The target is sporulation protein YabP from Halolactibacillus, a protein linked by name to spore formation; the sequence shown may be one domain of it. The binder is a nanobody, a single antibody domain that usually meets its target through three loops, CDR1, CDR2 and CDR3. Residues are numbered sequentially along each chain as shown, not by an antibody scheme.

Target sequence: MLENYPVDLHEQKEHSMTILNRTFVKMVGVTDVESFDSTTFLLNTVKGHCFIKGENLQLKTLDLNARLIEVEGLIIDVSYMDHQQKKSWFSQYFK

Starting binder sequence: QVQLQESGGGLVQPGGSLRLSCAASGTGDILALLGWYRQAPGKERELVASILRDGQTSYAESVEGRFTISRDNVKNTLYLQMNSLKPEDTAMYYCRDLQYGSWGQGTQVTVSS

Predicted complex (target, then binder):
Amino acid sequence: MLENYPVDLHEQKEHSMTILNRTFVKMVGVTDVESFDSTTFLLNTVKGHCFIKGENLQLKTLDLNARLIEVEGLIIDVSYMDHQQKKSWFSQYFK
Amino acid sequence: QVQLQESGGGLVQPGGSLRLSCAASGTGDILALLGWYRQAPGKERELVASILRDGQTSYAESVEGRFTISRDNVKNTLYLQMNSLKPEDTAMYYCRDLQYGSWGQGTQVTVSS
Repeated sequence: MLENYPVDLHEQKEHSMTILNRTFVKMVGVTDVESFDSTTFLLNTVKGHCFIKGENLQLKTLDLNARLIEVEGLIIDVSYMDHQQKKSWFSQYFK
Repeated sequence: QVQLQESGGGLVQPGGSLRLSCAASGTGDILALLGWYRQAPGKERELVASILRDGQTSYAESVEGRFTISRDNVKNTLYLQMNSLKPEDTAMYYCRDLQYGSWGQGTQVTVSS
């Protein structure tokens, strides 16, 4: 985190993601980490649940106030699910 | 599978302190991310503090400066030092392995008045 932004309601609800060379992800608007391992991250964001697949993934930064996560490793897939799909998918994962 | 057991909750006056502990078992690996969550009556469970394997910590704004998360990777134990407790800190506190998603059973913290 190299920069503090002025906070307003608009920025607190924003979600963005930057992927650099498929080896690094910076994601803003992350409200919680549901689970992760070296191949998969399941994240809650202000715009839905986000699923990152990759290889040798490592969590480098988690900043709760900035709602920021930084992940290193080979990025293979990023996908989103809405709130209803997350409930169904979550139930299947933890049965 | 990771199993988590919290301890250290109780009743305390405003301004008081408590130290929560969470023993992790069922894995030989040092877990990549551990956290403390809390759930107050009528509210959703929220992440209040997290700590990475390398010791990097992060805190929710509501507890920053008052709570300190720490871990002992040899004992596989997570701690939460809670100082300057306020009535709004009253909640069930849960230890969580955020890498694999395991939850503890919770320990109640009550700040009366």

The starting design has no settled way of sitting on YabP: its predicted pose is too uncertain for any single contact to be trusted. Everything here is computed, not measured: the complexes are predicted structures, and each predicted binding effect is read from how well those interfaces score. The starting design is the first incumbent, and each candidate is compared with the incumbent of its moment.

The first candidate carries two substitutions, L33Y in CDR1 and Q99L in CDR3. It scores below the incumbent and is not carried forward. L33Y puts a larger ring with a polar hydroxyl where a compact greasy side chain was, while Q99L swaps a polar side chain for a greasy one. Neither pose is reliable before or after, so the contacts cannot say which change matters.

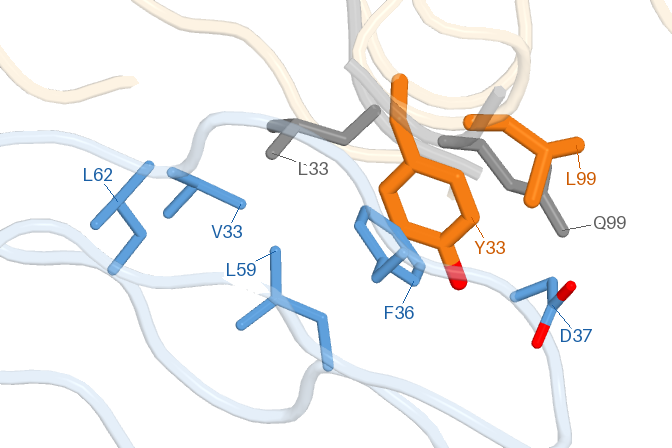
Close-up of L33Y and Q99L near target V33, F36, D37, L59 and L62, with the old side chains gray, the new ones orange and the target's residues blue. Here and below, any dashes link polar atoms that lie close in one sampled model; only those that persist from model to model count as bonds in the text.

The next candidate combines Y59A, at the end of CDR2, with G101E in CDR3. Predicted binding is reduced, and the incumbent stays. Y59A strips away an aromatic ring; G101E adds bulk and negative charge at a residue that had no side chain. Either could plausibly hurt, but with no dependable pose on either side, the loss cannot be assigned.

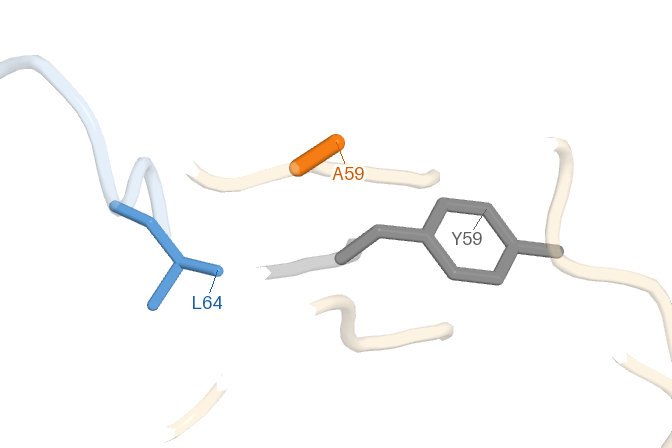
Close-up of Y59A, with target L64 drawn.

Two CDR2 substitutions come next, L52N and Q56T. The candidate scores below the incumbent, which is kept. L52N turns a greasy side chain polar, and Q56T shortens a polar one. The loss of greasy surface at 52 may contribute, but this is only an inference: no contact at either position is firm enough to support it.

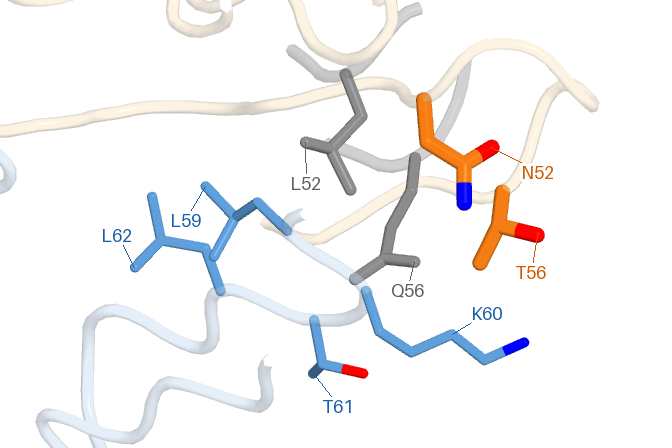
Close-up of L52N and Q56T, with target L59, K60, T61 and L62 drawn.

S58W, also in CDR2, stands alone in the following candidate. Predicted binding is reduced, and the substitution is dropped. Here the loss does belong to one change: a small polar side chain becomes the largest aromatic one. Size is a likely problem, though the uncertain poses show no contact that would confirm it.

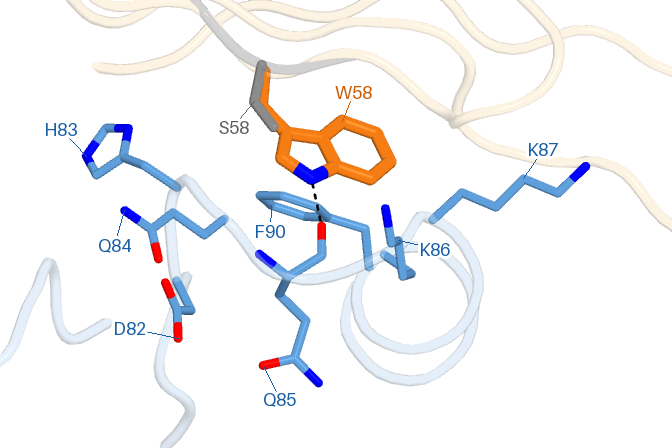
Close-up of S58W, with the old binder laid onto the new pose and target D82, H83, K86, K87 and F90 among the residues drawn.

L33M in CDR1 and L52Y in CDR2 make up the next candidate. It ranks below the incumbent and goes no further. M33 stays greasy but is more flexible than leucine, while Y52 brings a ring carrying a polar hydroxyl. The predicted contacts are too unsettled to explain the result or to separate the two.

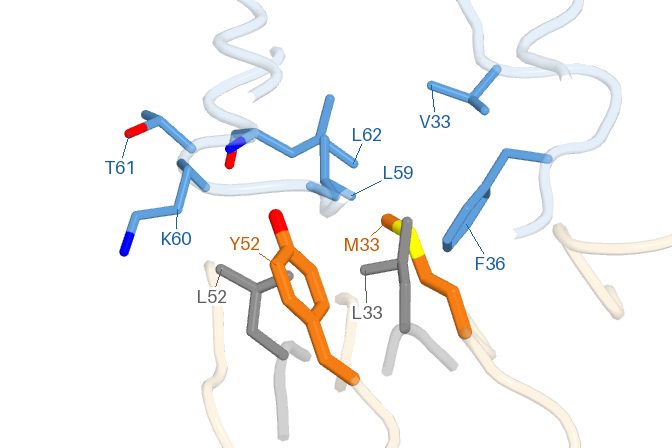
Close-up of L33M and L52Y, with target V33, F36, L59, K60, T61 and L62 drawn.

Another candidate joins S58R in CDR2 to Y100F in CDR3. It scores below the incumbent, so neither substitution is kept. S58R replaces a small neutral side chain with a long, positively charged one; Y100F removes only a hydroxyl. The change at 58 is much the more drastic, but that alone does not prove it responsible, and the pose offers no reliable evidence.

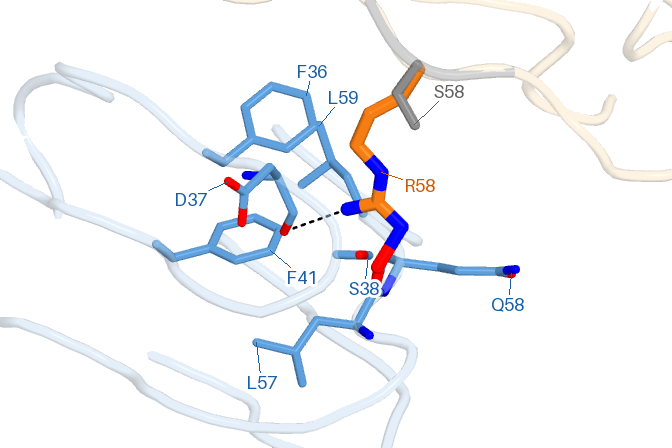
Close-up of S58R, with the old binder laid onto the new pose and target F36, D37, S38, F41 and L59 among the residues drawn.

Y59P and Q99T, in CDR2 and CDR3, arrive together. Predicted binding is reduced, and the incumbent is unchanged. Proline removes the tyrosine ring and also takes away a backbone N-H, so it can disturb a loop as well as its surface. Q99T is a milder change, to a shorter polar side chain. How much each costs cannot be read from these uncertain poses.

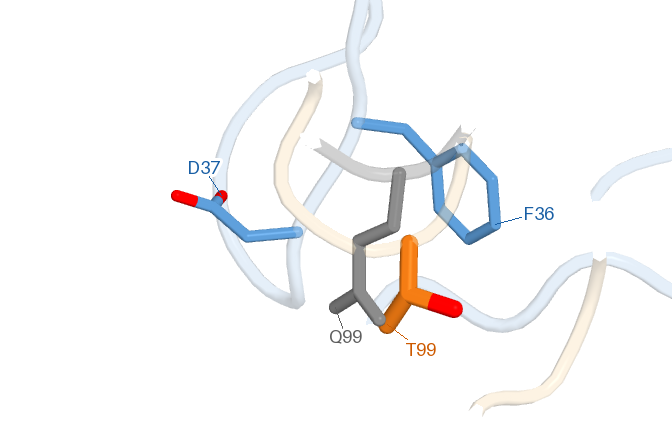
Close-up of Q99T, with target F36 and D37 drawn.

Both substitutions in the next candidate lie in CDR3: R96E and Q99H. The pair scores below the incumbent and is set aside. R96E reverses a charge, from positive to negative, which may sit poorly near an acidic stretch of target. That remains a guess, because no trusted contact places residue 96 there at this stage, and Q99H changes alongside it.

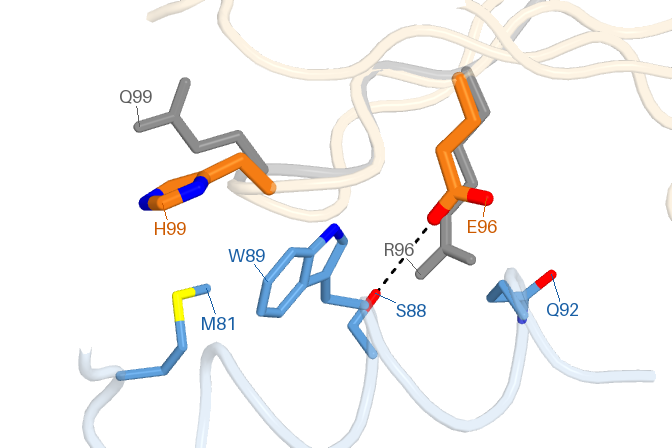
Close-up of R96E and Q99H, with the old binder laid onto the new pose and target M81, S88, W89 and Q92 drawn.

S58R now appears on its own. Predicted binding is again reduced, and S58 remains in the incumbent. This isolates what the earlier pair could not: R58 is unfavorable without any help from Y100F, although the effect of Y100F itself stays unknown. Like W58, R58 is far larger than serine, so bulk is a reasonable shared suspicion, with no firm contact to settle it.

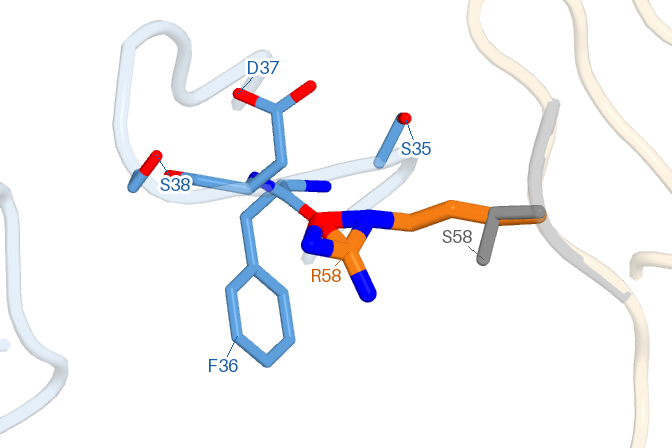
Close-up of S58R alone, with the old binder laid onto the new pose and target S35, F36, D37 and S38 drawn.

The following candidate pairs L33I in CDR1 with S58Y in CDR2. It ranks below the incumbent and is not adopted. L33I is a subtle change of greasy shape, whereas S58Y puts another large side chain in place of serine. The result fits the suspicion about size at 58, but L33I could also contribute, and the contacts are too uncertain to tell.

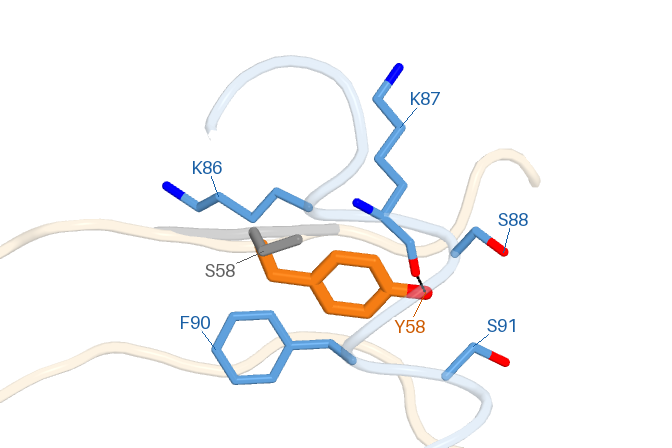
Close-up of S58Y, with the old binder laid onto the new pose and target K86, K87, S88, F90 and S91 drawn.

L52F in CDR2 and L98I in CDR3 form the next candidate. It scores above the incumbent, with predicted binding improved, and becomes the new incumbent. The design now has contacts worth reading: F52 rests against target L59 and L62, and I98 lies against target V33. Greasy side chains meeting greasy target residues probably help here, but the two substitutions came together, so neither earns the credit alone.

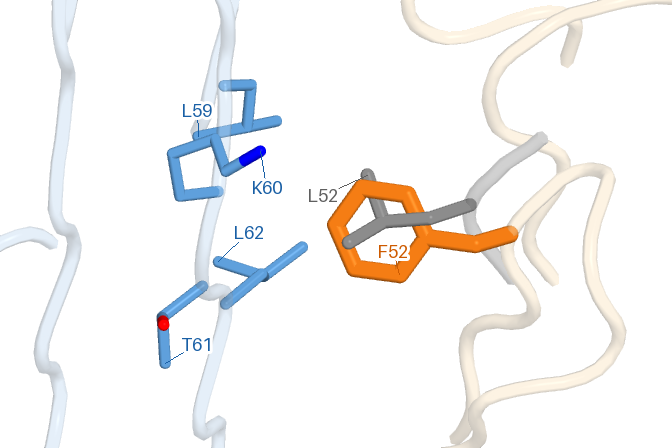
Close-up of L52F, with target L59, K60, T61 and L62 drawn.

On that new background, a candidate brings Y59F in CDR2 and I98V in CDR3. It falls far below the incumbent, and both substitutions are rejected. Before the change, Y59 only grazes target L64 and N65, while I98 rests on V33; afterward neither contact can be trusted. V98 is greasy but smaller than isoleucine, so it may fill the contact less well. F59 lacks tyrosine's hydroxyl, and its share of the loss is unresolved.

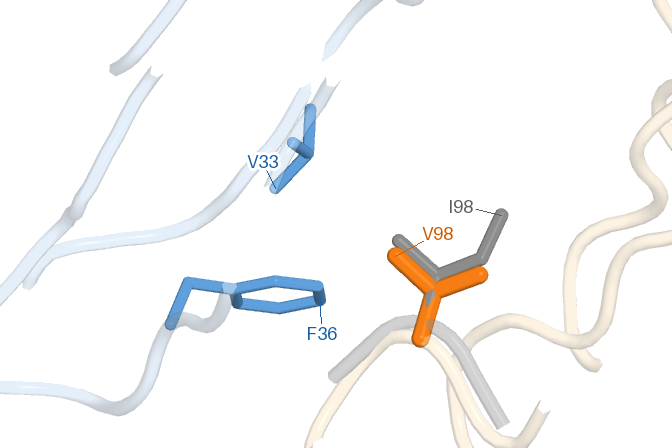
Close-up of I98V, with target V33 and F36 drawn.

R96K, in CDR3, is a single substitution. It scores far above the incumbent and is carried forward. R96 had paired its charge with target D32, hydrogen-bonded to the backbone of V33 and E34, and rested on E34. K96 keeps the backbone hydrogen bonds but not the salt bridge, and nearby I98 now also reaches target F36. The slimmer lysine may let CDR3 settle more closely, an inference that would explain a large predicted gain despite a lost charge pair.

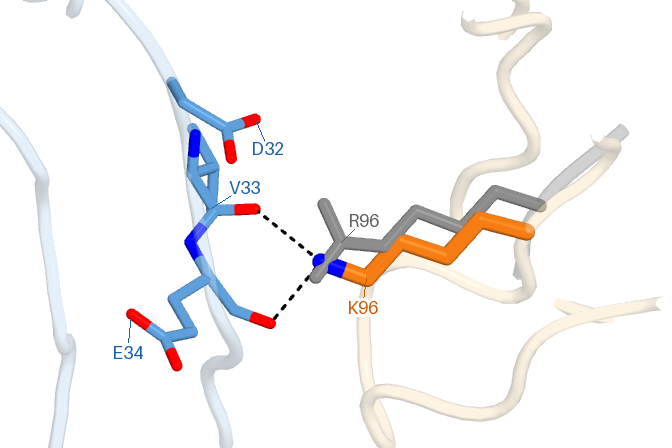
Close-up of R96K, with target D32, V33 and E34 drawn.

I30P, in CDR1, is the only substitution in the next candidate. Predicted binding is about unchanged, and the incumbent keeps I30. Neither isoleucine nor proline holds a steady contact with the target, which is probably why even a switch to rigid proline registers so little.

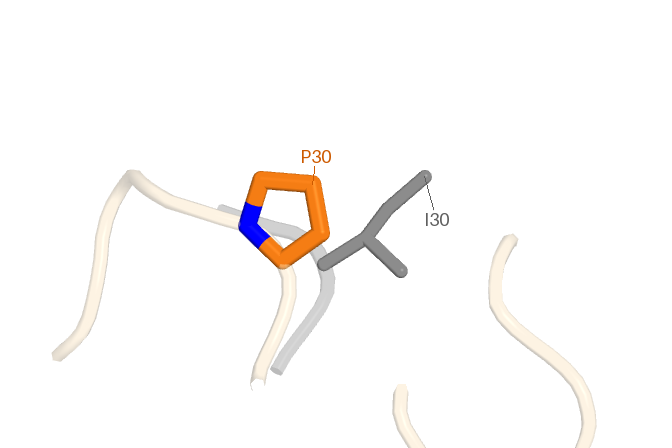
Close-up of I30P, with no target residue close enough to be drawn.

K96H returns to CDR3 as a lone substitution. The candidate scores far below the incumbent, and K96 stays. Lysine's side chain had been hydrogen-bonding to the backbone of target V33 and E34; with histidine, the pose is no longer dependable. Histidine is shorter and mostly uncharged at neutral pH, so it probably cannot replace lysine's reach and charge beside this acidic stretch.

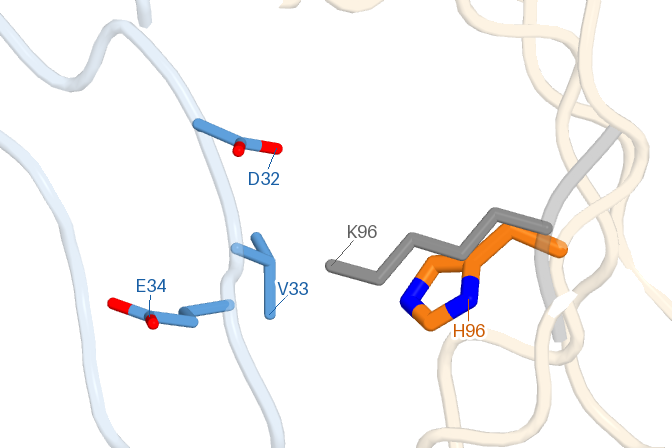
Close-up of K96H, with target D32, V33 and E34 drawn.

Q56K in CDR2 and Y100H in CDR3 come as a pair. The candidate ranks above the incumbent, with predicted binding improved, and takes its place. Q56 and Y100 had no steady contact. Now the K56 side chain hydrogen-bonds to the backbone of target K60, and H100 lightly touches target S35. The new hydrogen bond is the more substantial contact and may account for much of the gain, but neither substitution has been isolated.

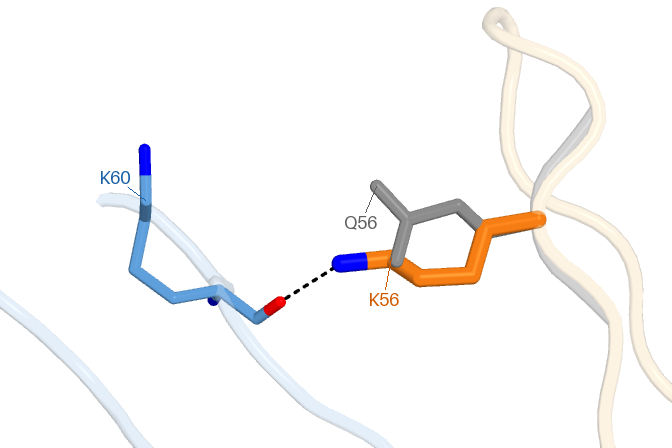
Close-up of Q56K, with target K60 drawn.

I30P is then placed on this newer background. Predicted binding is again about unchanged, and I30 remains. The CDR1 residue has no steady target contact in either form, so the changes elsewhere have not made this position matter.

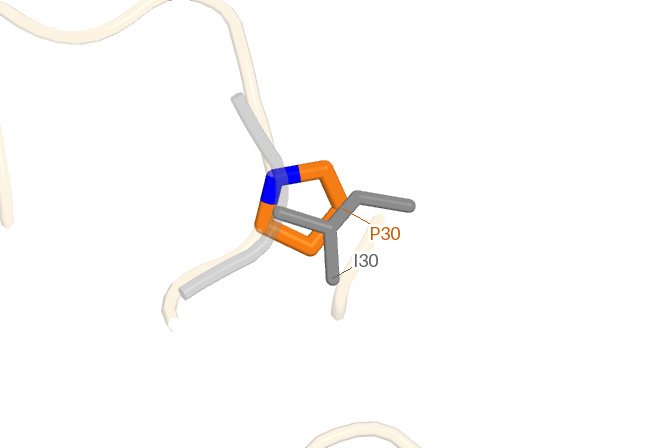
Close-up of I30P on the newer background, with no target residue close enough to be drawn.

Its neighbor in CDR1 changes next, as D29S. The candidate scores level with the incumbent, and D29 is retained. The substitution removes a negative charge, yet neither aspartate nor serine holds a steady contact, so the charge is probably too far from the target to count for much.

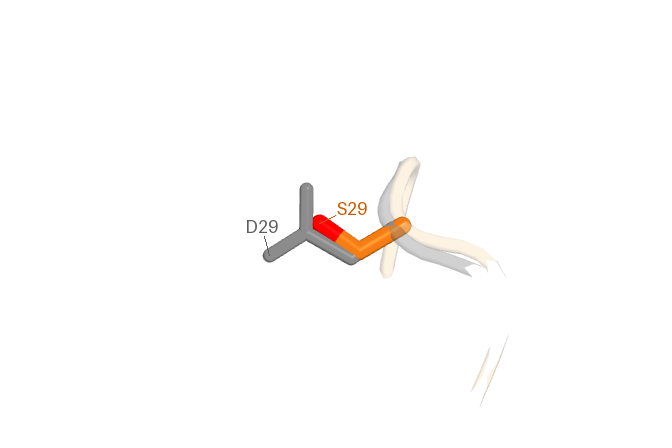
Close-up of D29S, with no target residue close enough to be drawn.

L33F in CDR1 and S50G at the start of CDR2 share a candidate. It scores far below the incumbent, and neither is accepted. L33 had rested against target F36, and S50 had lightly touched target L62 and L64; after the change, no contact is dependable. Phenylalanine is greasy too but larger, so it may crowd the space leucine fits, while S50G removes a small side chain. The pair does not reveal which matters more.

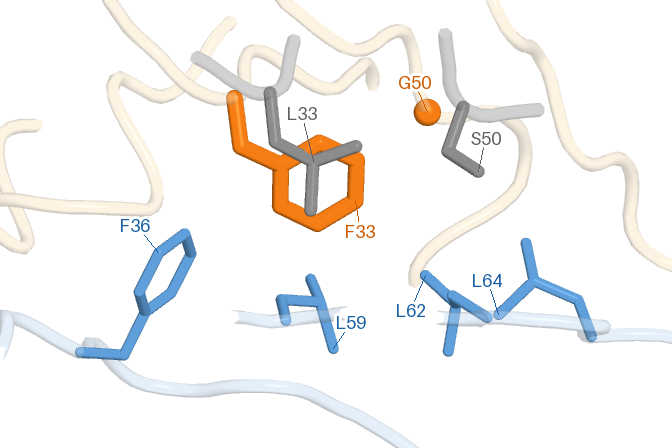
Close-up of L33F and S50G, with target F36, L59, L62 and L64 drawn.

The best design overall is therefore the incumbent carrying L52F, Q56K, R96K, L98I and Y100H. It scores far above the starting design, and its predicted interface is confident.

Final binder sequence: QVQLQESGGGLVQPGGSLRLSCAASGTGDILALLGWYRQAPGKERELVASIFRDGKTSYAESVEGRFTISRDNVKNTLYLQMNSLKPEDTAMYYCKDIQHGSWGQGTQVTVSS

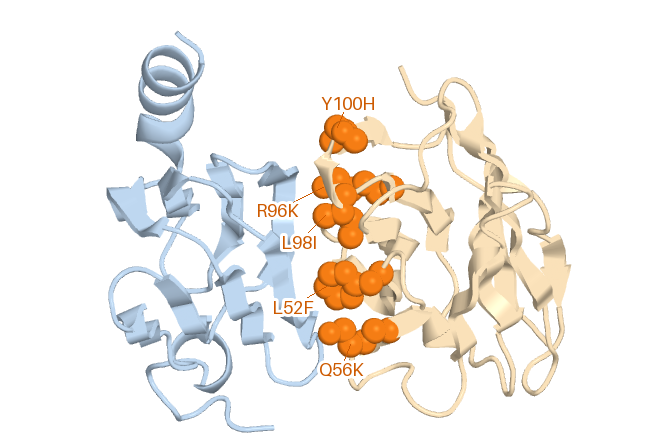
The whole final complex, with the target pale blue, the binder pale orange and the side chains that differ from the start shown as orange spheres.

In this model, the target offers two strands, D32 to D37 and L59 to D63, followed by L64 and N65 in a loop. It presents greasy side chains beside exposed backbone and some acidic charge, and the predictions favor a binder that answers all three.

For the greasy part, they favor leucine at 33, against target F36; phenylalanine at 52, against L59 and L62; and isoleucine at 98, against V33 and F36. Framework L47 adds a contact with L64. Fit seems to matter as well as greasiness: Y, M, I and F at 33 all appear in lower-scoring candidates, as does V at 98. Each had a partner, however, so these are leanings rather than isolated results. At 52, N and Y also appear only in losing pairs, and F only in a winning one.

For the exposed backbone, position 96 gives the clearest lesson. Lysine scores far above both arginine and histidine in single substitutions, consistent with a slim, positively charged side chain that reaches the backbone of V33 and E34. Glutamate there also loses, though alongside Q99H. K56 reaches the backbone of K60, a promising contact whose value is not isolated from Y100H.

Position 58 favors a small polar side chain. In the final model, S58 hydrogen-bonds to the backbone of L62 and L64, while W and R each lose alone and Y loses in a pair. Those losses predate any settled pose, so crowding remains an inference.

Other contacts are best left undisturbed. Y59 and Q99 form backbone-to-backbone hydrogen bonds with target N65 and F36, respectively, and Q99 also rests on F36. Every replacement at these two positions falls in a losing pair, so caution is favored without a firm verdict. Framework Y37 contacts and hydrogen-bonds to D32, and E64 hydrogen-bonds to N65; neither was varied.

What the predictions advise against is bulk at 58, a short or acidic side chain at 96, and loss of greasy surface at 52. Positions 29 and 30 make no steady contact, and the substitutions seen there change little, so they offer little predicted leverage.